Q: The target is a bacterial deazaflavin-dependent oxidoreductase of the nitroreductase family.

Target sequence: MVRHPLEAAEALEPITRGRRSGRPHRVELCFVYREDAIYLMAHTRAHGRGTDWYQNLLVNPQGIVEGAGRQWTGIAEPLPLEELPRITEWFRSKYGDQAVRIWYEGTPRRPVRIRLLEEGRPGEGAS

Starting nanobody, numbered sequentially: EVQLVESGGGLVQPGGSLRLSCAASGFDISLYTTSWVRQAPGKGLEWIGRISAFGFTSYNPSLESLVTISRDNSKNTLYLQMNSLRAEDTATYYCARSNHPFGDDISDLDYWGQGTTVTVSS

Predicted structure:
Amino acid sequence: MVRHPLEAAEALEPITRGRRSGRPHRVELCFVYREDAIYLMAHTRAHGRGTDWYQNLLVNPQGIVEGAGRQWTGIAEPLPLEELPRITEWFRSKYGDQAVRIWYEGTPRRPVRIRLLEEGRPGEGAS
Amino acid sequence: EVQLVESGGGLVQPGGSLRLSCAASGFDISLYTTSWVRQAPGKGLEWIGRISAFGFTSYNPSLESLVTISRDNSKNTLYLQMNSLRAEDTATYYCARSNHPFGDDISDLDYWGQGTTVTVSS
């Protein structure tokens, strides 16, 4: 049985379009893969390079997802906060309780789903 | 008690190589991003690079060709390999920790070692 390449990956690299510059913006993130989608945990009040991806996706929800040496186009959607407990448990199942406590607890988080669409060729969307 | 202890500093000739170690205790290095930072005499802090919680490295572009960061999770130890050393690499070298799994900003470093001094002299 062929599993999706992202099911085994520890991290992925969304490529978003900078909301001011228009240029590609790459960042490494933890994620969970389920049913042709990835789920991310955005820090809603952070400032700096590691959080620009969330704001970029709010403005332009289409983007590229790179992971496991492959890439896909995708469409992002912030999820309701009511989904946060369920999605946090998915992260806990993948990364462990201790990691989730260290990385995410104590900060305001919002889940983001990126629905994966067309698989692209490696490097096609990169600049 | 969280502690980071650097070692391996010393006097080295230009063109030489040196490997620094950072022994961590009080936390599991595999769950954190750990960084190397240096401070030359009379200068500010210069970020060298980090190894993320997942083992991915990122470097200061000006130093990338000279340094390699690695770690051994079973020994809870971070390493900095430096090659082709120059007089301007004389500095105190620090290791430090971040609780962000991919952190690369000095302002996110919460625990620091006391440093080990490297002197490059002809």
């Amino acid at each position: 049985m062929v599993r999706h390449p992202l099911e085994a990956a520890e991290a992925l690299e969304p490529i978003t379009r900078g909301r001011r510059s228009g240029r590609p913006h790459r960042v490494e993130l933890c994620f969970v893969y389920r049913e042709d989608a990835i789920y991310l945990m955005a820090h809603t009040r952070a400032h700096g390079r590691g959080t620009d991806w969330y704001q970029n996706l709010l403005v332009n929800p289409q983007g590229i997802v790179e992971g496991a040496g492959r890439q896909w186009t995708g469409i992002a959607e912030p999820l309701p906060l009511e989904e946060l407990p369920r999605i946090t448990e998915w992260f806990r199942s993948k990364y462990g309780d201790q990691a989730v406590r260290i990385w995410y607890e104590g900060t305001p988080r919002r889940p983001v789903r990126i629905r994966l669409l067309e698989e692209g060729r490696p490097g096609e969307g990169a600049s | 008690e969280v502690q980071l202890v650097e070692s391996g500093g010393g006097l080295v000739q230009p063109g030489g190589s040196l490997r620094l170690s950072c022994a961590a205790s009080g936390f599991d290095i595999s769950l954190y991003t750990t960084s190397w930072v240096r401070q030359a005499p009379g200068k500010g802090l210069e970020w060298i690079g980090r190894i993320s919680a997942f083992g991915f490295t990122s470097y200061n572009p000006s130093l990338e060709s000279l340094v390699t960061i690695s770690r051994d999770n079973s020994k809870n130890t971070l390493y900095l390999q430096m090659n082709s050393l120059r007089a301007e690499d004389t500095a105190t070298y620090y290791c430090a920790r971040s609780n962000h799994p991919f952190g690369d900003d000095i302002s996110d470093l919460d625990y620091w070692g006391q440093g080990t001094t490297v002197t490059v002299s002809s």

A: All structures and binding outcomes here are computed, not measured.

Q: The first variant makes Tyr32Arg, Ala53Thr and Phe54His in the binder. Tyr32 rests on target Ile102, Ala53 on target Trp103, and Phe54 on target Glu10, Cys30, Tyr95 and Trp103. What happens?

A: Predicted binding is reduced, and no reliable pose emerges. More polar side chains probably suit this largely hydrophobic patch poorly.

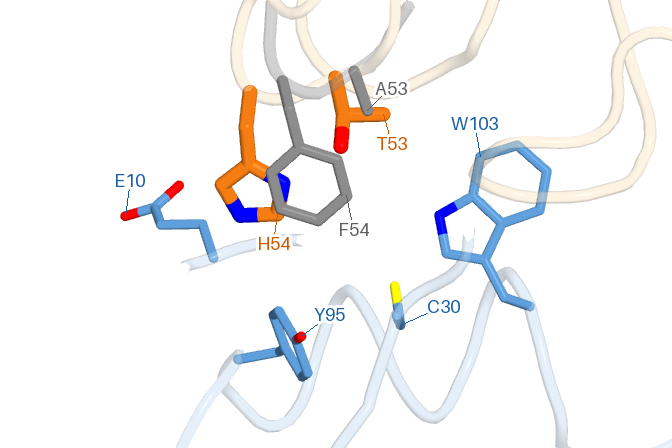
Phe54His and Ala53Thr, with old side chains gray, new ones orange, and target Glu10, Cys30, Tyr95 and Trp103 blue. Here and below, any dashes link polar atoms that lie close in one sampled model; the text goes by what most predictions agree on, which may be fewer bonds.

Q: What about Leu31His, Tyr32Leu, Phe54Tyr and Pro101Arg? In CDR1, Leu31 touches target Gln98 and Ile102 and forms a backbone hydrogen bond to Trp103. In CDR3, Pro101 meets target Cys30 and Trp103.

A: This is predicted to diminish binding, leaving the nanobody's placement uncertain. A long, charged arginine may fit badly where compact proline sat.

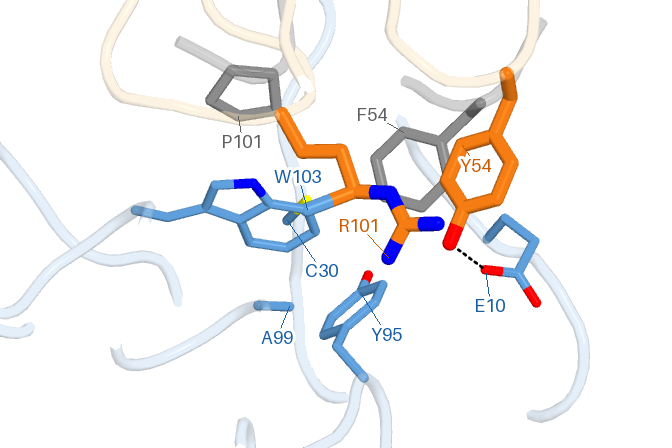
Phe54Tyr and Pro101Arg near target Cys30, Tyr95 and Trp103.

Q: And Leu31Phe, Arg50Asn, Ala53Phe and Pro101Phe? Arg50, in CDR2, forms a salt bridge with target Glu28.

A: Predicted binding is reduced, with no dependable pose. Asparagine cannot keep the salt bridge, and three new rings might crowd target Trp103.

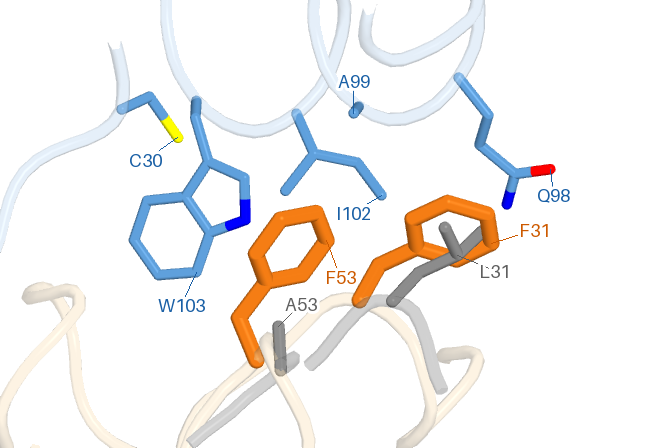
Leu31Phe and Ala53Phe beside target Gln98, Ile102 and Trp103.

Q: Binder Phe102 lies against target Ala11, Glu28, Leu29 and Cys30. How does Phe102Thr fare with Phe54Tyr and Pro101Ala?

A: The combination is predicted to diminish binding and yields no convincing complex. Shrinking both CDR3 side chains plausibly sacrifices nonpolar contact around target Cys30.

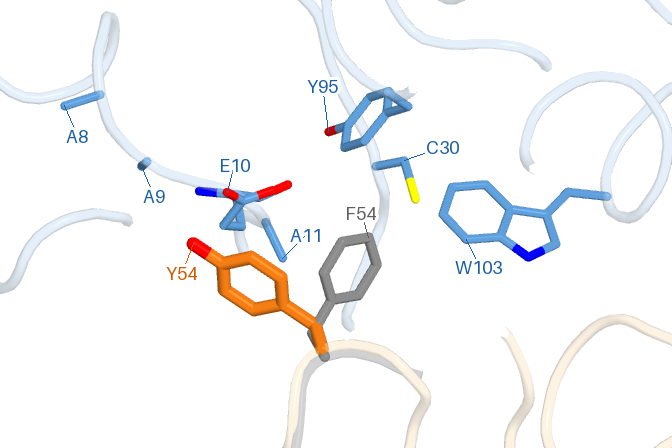
Phe54Tyr, overlaid on the earlier pose, with target Glu10, Cys30, Tyr95 and Trp103.

Q: What of Tyr32Ile, Asn99Ile and Asp104Gly? Asn99 grazes target Ile102 and Trp103, while Asp104 forms a salt bridge with target Arg49.

A: Predicted binding is reduced, and the pose is unresolved. Losing the ring at 32 or the charge pair could be responsible, as could a looser CDR3 with glycine.

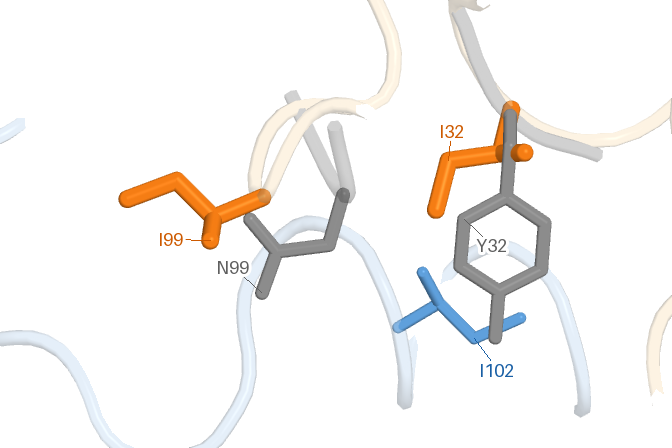
Asn99Ile and Tyr32Ile, overlaid on the earlier pose, with target Ile102.

Q: Another variant combines Tyr32Phe, Phe56Val, Pro101Lys and Asp104Tyr. Phe56, in CDR2, only brushes target Ala11 and Glu28. What follows?

A: These are predicted to diminish binding, and no trustworthy contacts emerge. Lysine may be costly to bury beside target Trp103, and tyrosine cannot replace aspartate's charge.

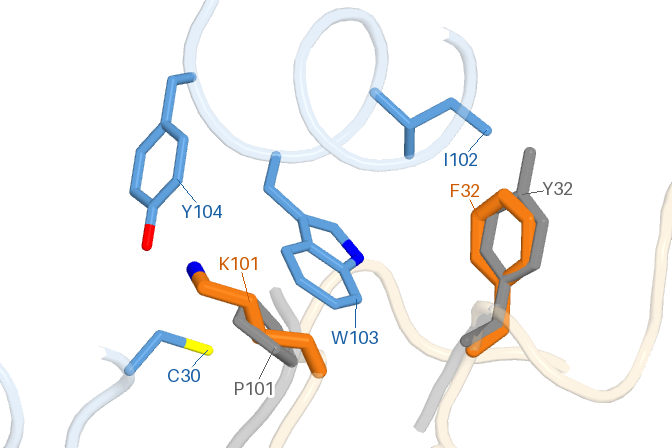
Pro101Lys and Tyr32Phe near target Cys30, Ile102 and Trp103.

Q: How about Ser58Lys, Phe102Leu and Ser107Glu? Neither serine touches the target steadily, whereas Phe102 covers the target strand at Glu28 and Leu29.

A: Predicted binding is essentially unchanged, so the starting design remains the current lead. Leu102 keeps phenylalanine's partners, suggesting that a ring is unnecessary there, and Lys58 forms a salt bridge with target Glu28. Binder Tyr32, Phe54 and Phe56 gain contact with target Trp103, Ala99 and Glu10, respectively. However, Phe54 leaves target Trp103 and Pro101 leaves target Cys30, so gains and losses may cancel.

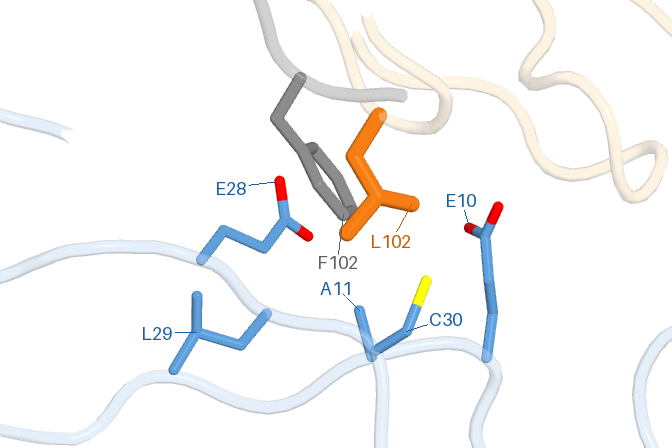
Phe102Leu with target Glu10, Ala11, Glu28, Leu29 and Cys30.

Q: What about Tyr32Arg, Arg50Lys, Pro101Tyr and Phe102Val? The original residues reach target Ile102, Glu28, Trp103 and Leu29, respectively.

A: Predicted binding is reduced, without a credible pose. Lysine keeps arginine's charge but has less reach, while tyrosine may be too bulky at 101 and valine too short at 102.

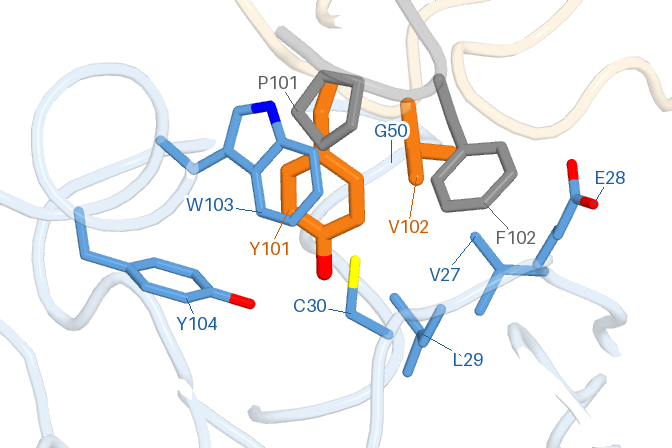
Pro101Tyr and Phe102Val near target Glu28, Leu29, Cys30 and Trp103.

Q: And Leu31Phe, Ser52Asn and His100Gly? Leu31 leans on target Gln98 and Ile102, while Ser52 and His100 have no steady target partners.

A: This is predicted to boost binding greatly, and the variant becomes the current lead. Phe31 keeps leucine's contacts and backbone hydrogen bond, and adds packing against target Ala99 and Trp103. Asn52 grazes target Glu28, Gly100 makes no lasting contact, and Pro101 loses target Cys30. The broad ring probably covers the target helix more fully, although its contribution is not isolated. The earlier setback with Leu31Phe may therefore reflect the substitutions accompanying it.

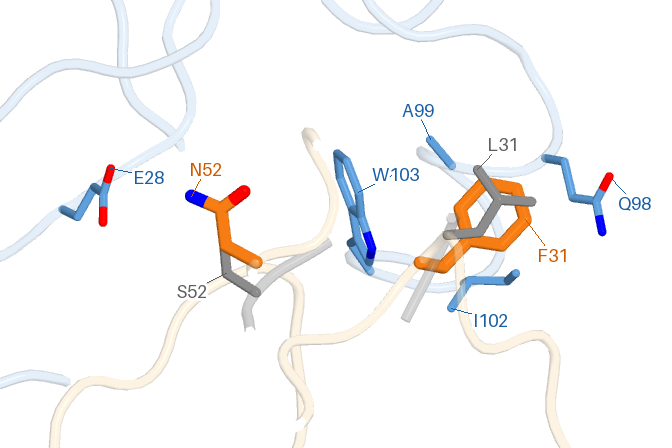
Leu31Phe and Ser52Asn with target Glu28, Gln98, Ala99, Ile102 and Trp103.

Q: From this lead, what do Phe31Ile, Phe54Lys and Pro101Ile do? All three existing residues touch target Trp103.

A: Predicted binding is sharply reduced, and no reliable pose remains. Removing two rings and adding a charge likely disrupts the hydrophobic cluster around that tryptophan.

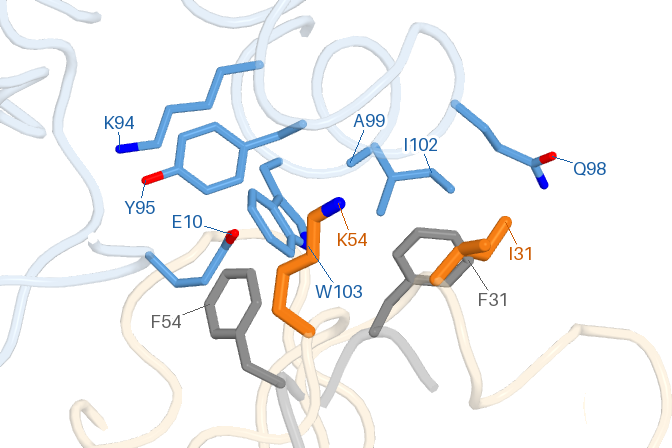
Phe31Ile and Phe54Lys near target Tyr95, Ile102 and Trp103.

Q: Binder Asp28 lightly touches target Gln98, as Asn52 does target Glu28. What comes of Asp28Ser, Tyr32Leu, Asn52Lys and Phe54Tyr?

A: They are predicted to diminish binding greatly, with the placement uncertain. Altered packing at 32 and 54 may outweigh any attraction between the lysine and target Glu28.

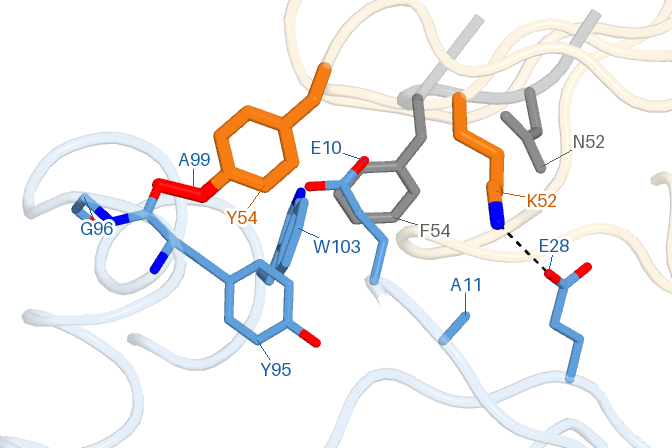
Phe54Tyr and Asn52Lys near target Glu10, Glu28, Tyr95 and Trp103.

Q: What about Asp28Asn, Phe31Tyr and Phe102Tyr? These phenylalanines cover the target's helix and strand, respectively.

A: Predicted binding is greatly reduced, and no dependable complex appears. Each tyrosine adds a hydroxyl, which may be costly to bury without a hydrogen-bond partner.

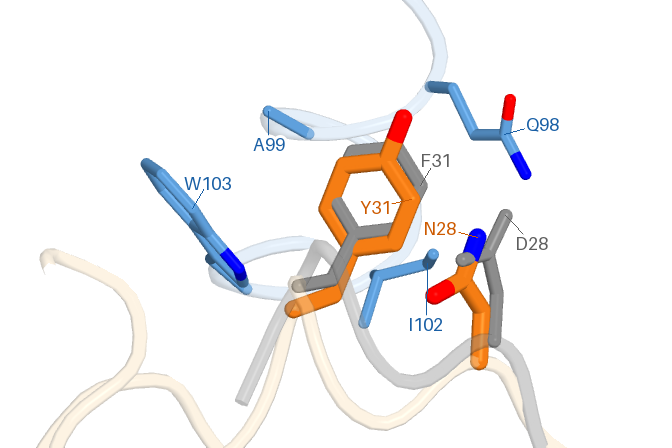
Phe31Tyr and Asp28Asn beside target Gln98, Ala99, Ile102 and Trp103.

Q: And Phe56Ser, Ser58Lys, Phe102Leu and Ser107Glu? Of these positions, only 102 steadily touches the target in the current lead, at Ala11, Glu28, Leu29 and Cys30.

A: Predicted binding is improved, making this the current lead. Leu102 retains those partners and the other three make no steady contact, so the contacts do not explain the gain. Three of these substitutions were neutral together earlier; the difference could come from Phe56Ser or from the changed background.

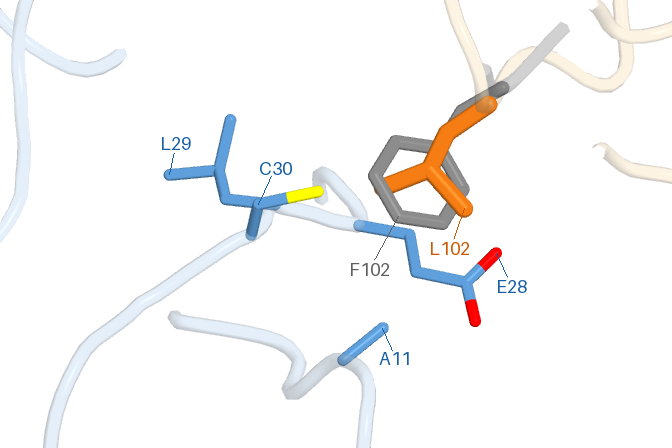
Phe102Leu against target Ala11, Glu28, Leu29 and Cys30.

Q: How does this lead respond to Phe31Tyr, Tyr32Thr and Phe54Tyr? The existing rings gather around target Ile102 and Trp103.

A: The set is predicted to diminish binding severely, leaving no clear pose. Two added hydroxyls and a lost ring probably spoil the nonpolar fit.

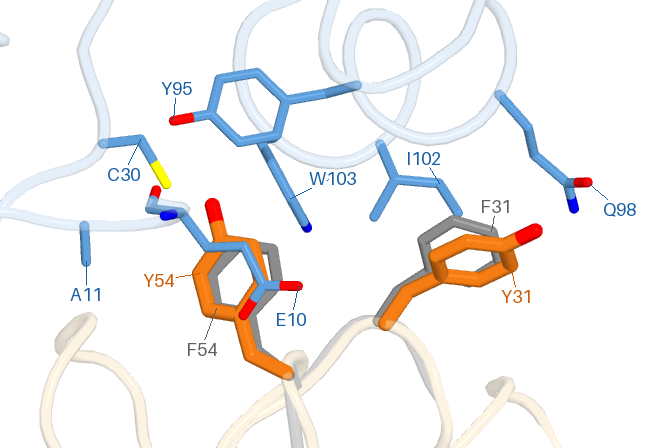
Phe31Tyr and Phe54Tyr, overlaid on the earlier pose, with target Tyr95, Ile102 and Trp103.

Q: What of Phe31Tyr, Tyr32Asn and Arg50Gly? Both rings contact target Ile102, and the arginine pairs with target Glu28.

A: Predicted binding is greatly reduced, and the arrangement is unresolved. Helix packing and the salt bridge likely suffer together.

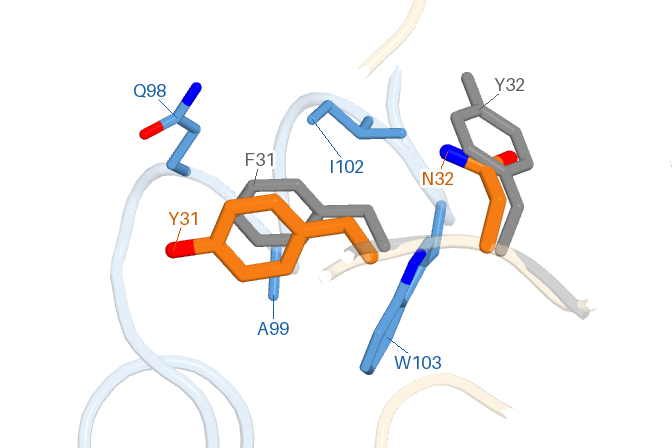
Phe31Tyr and Tyr32Asn, overlaid on the earlier pose, with target Gln98, Ile102 and Trp103.

Q: Phe31Leu, Asn52Ser and Leu102Phe restore starting residues. Currently, Phe31 covers the target helix, Asn52 skims target Glu28, and Leu102 sits on the target strand. What results?

A: This is predicted to diminish binding, so the current lead stays. The pose shifts and binder Ala53 gains contact with target Trp103. Leu31 keeps the backbone hydrogen bond but loses packing against target Ala99 and Trp103, Ser52 has no steady partner, and Phe102 keeps leucine's contacts. This supports a role for the ring at 31 without separating it from the other substitutions.

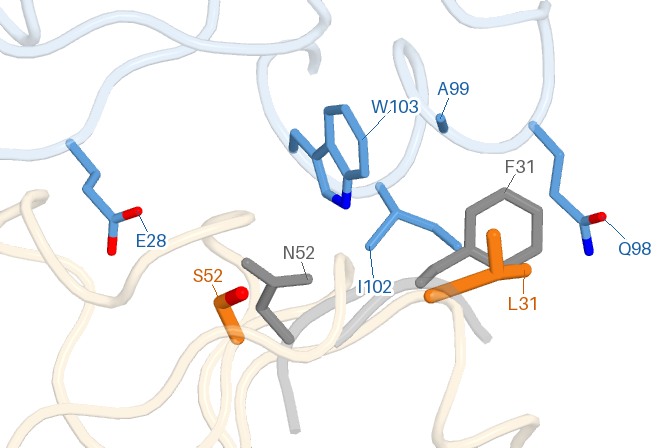
Phe31Leu and Asn52Ser with target Glu28, Ala99, Ile102 and Trp103.

Q: Which design comes out best overall?

A: The one carrying Leu31Phe, Ser52Asn, Phe56Ser, Ser58Lys, His100Gly, Phe102Leu and Ser107Glu. Its predicted binding is greatly improved over the start, with moderate confidence in the modelled interface.

Its sequence is: EVQLVESGGGLVQPGGSLRLSCAASGFDISFYTTSWVRQAPGKGLEWIGRINAFGSTKYNPSLESLVTISRDNSKNTLYLQMNSLRAEDTATYYCARSNGPLGDDIEDLDYWGQGTTVTVSS

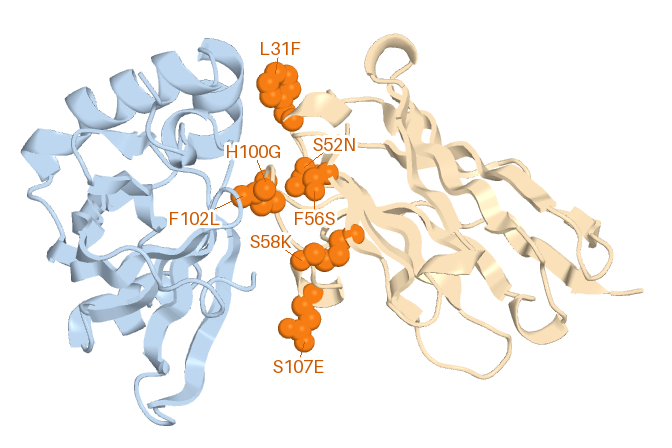
The final complex, with the target pale blue, the binder pale orange, and side chains that differ from the start as orange spheres.

Q: What does this target want from a binder?

A: The predictions favor hydrophobic coverage around target Ile102 and Trp103. On the binder, that means phenylalanine at 31, with its backbone hydrogen bond, tyrosine at 32, phenylalanine at 54 and compact proline at 101. At the target strand, they favor leucine or phenylalanine at binder position 102, and Arg50 paired with target Glu28. Binder Asp104 is less clear: it starts paired with target Arg49 but ends near the like-charged target Glu28.

They disfavor added charges or hydroxyls at binder positions 31 and 54, replacing Tyr32, Arg50 or Pro101, and shrinking 102 to valine or threonine. Because every variant combines several substitutions, these are patterns across variants, and no single substitution's effect is established.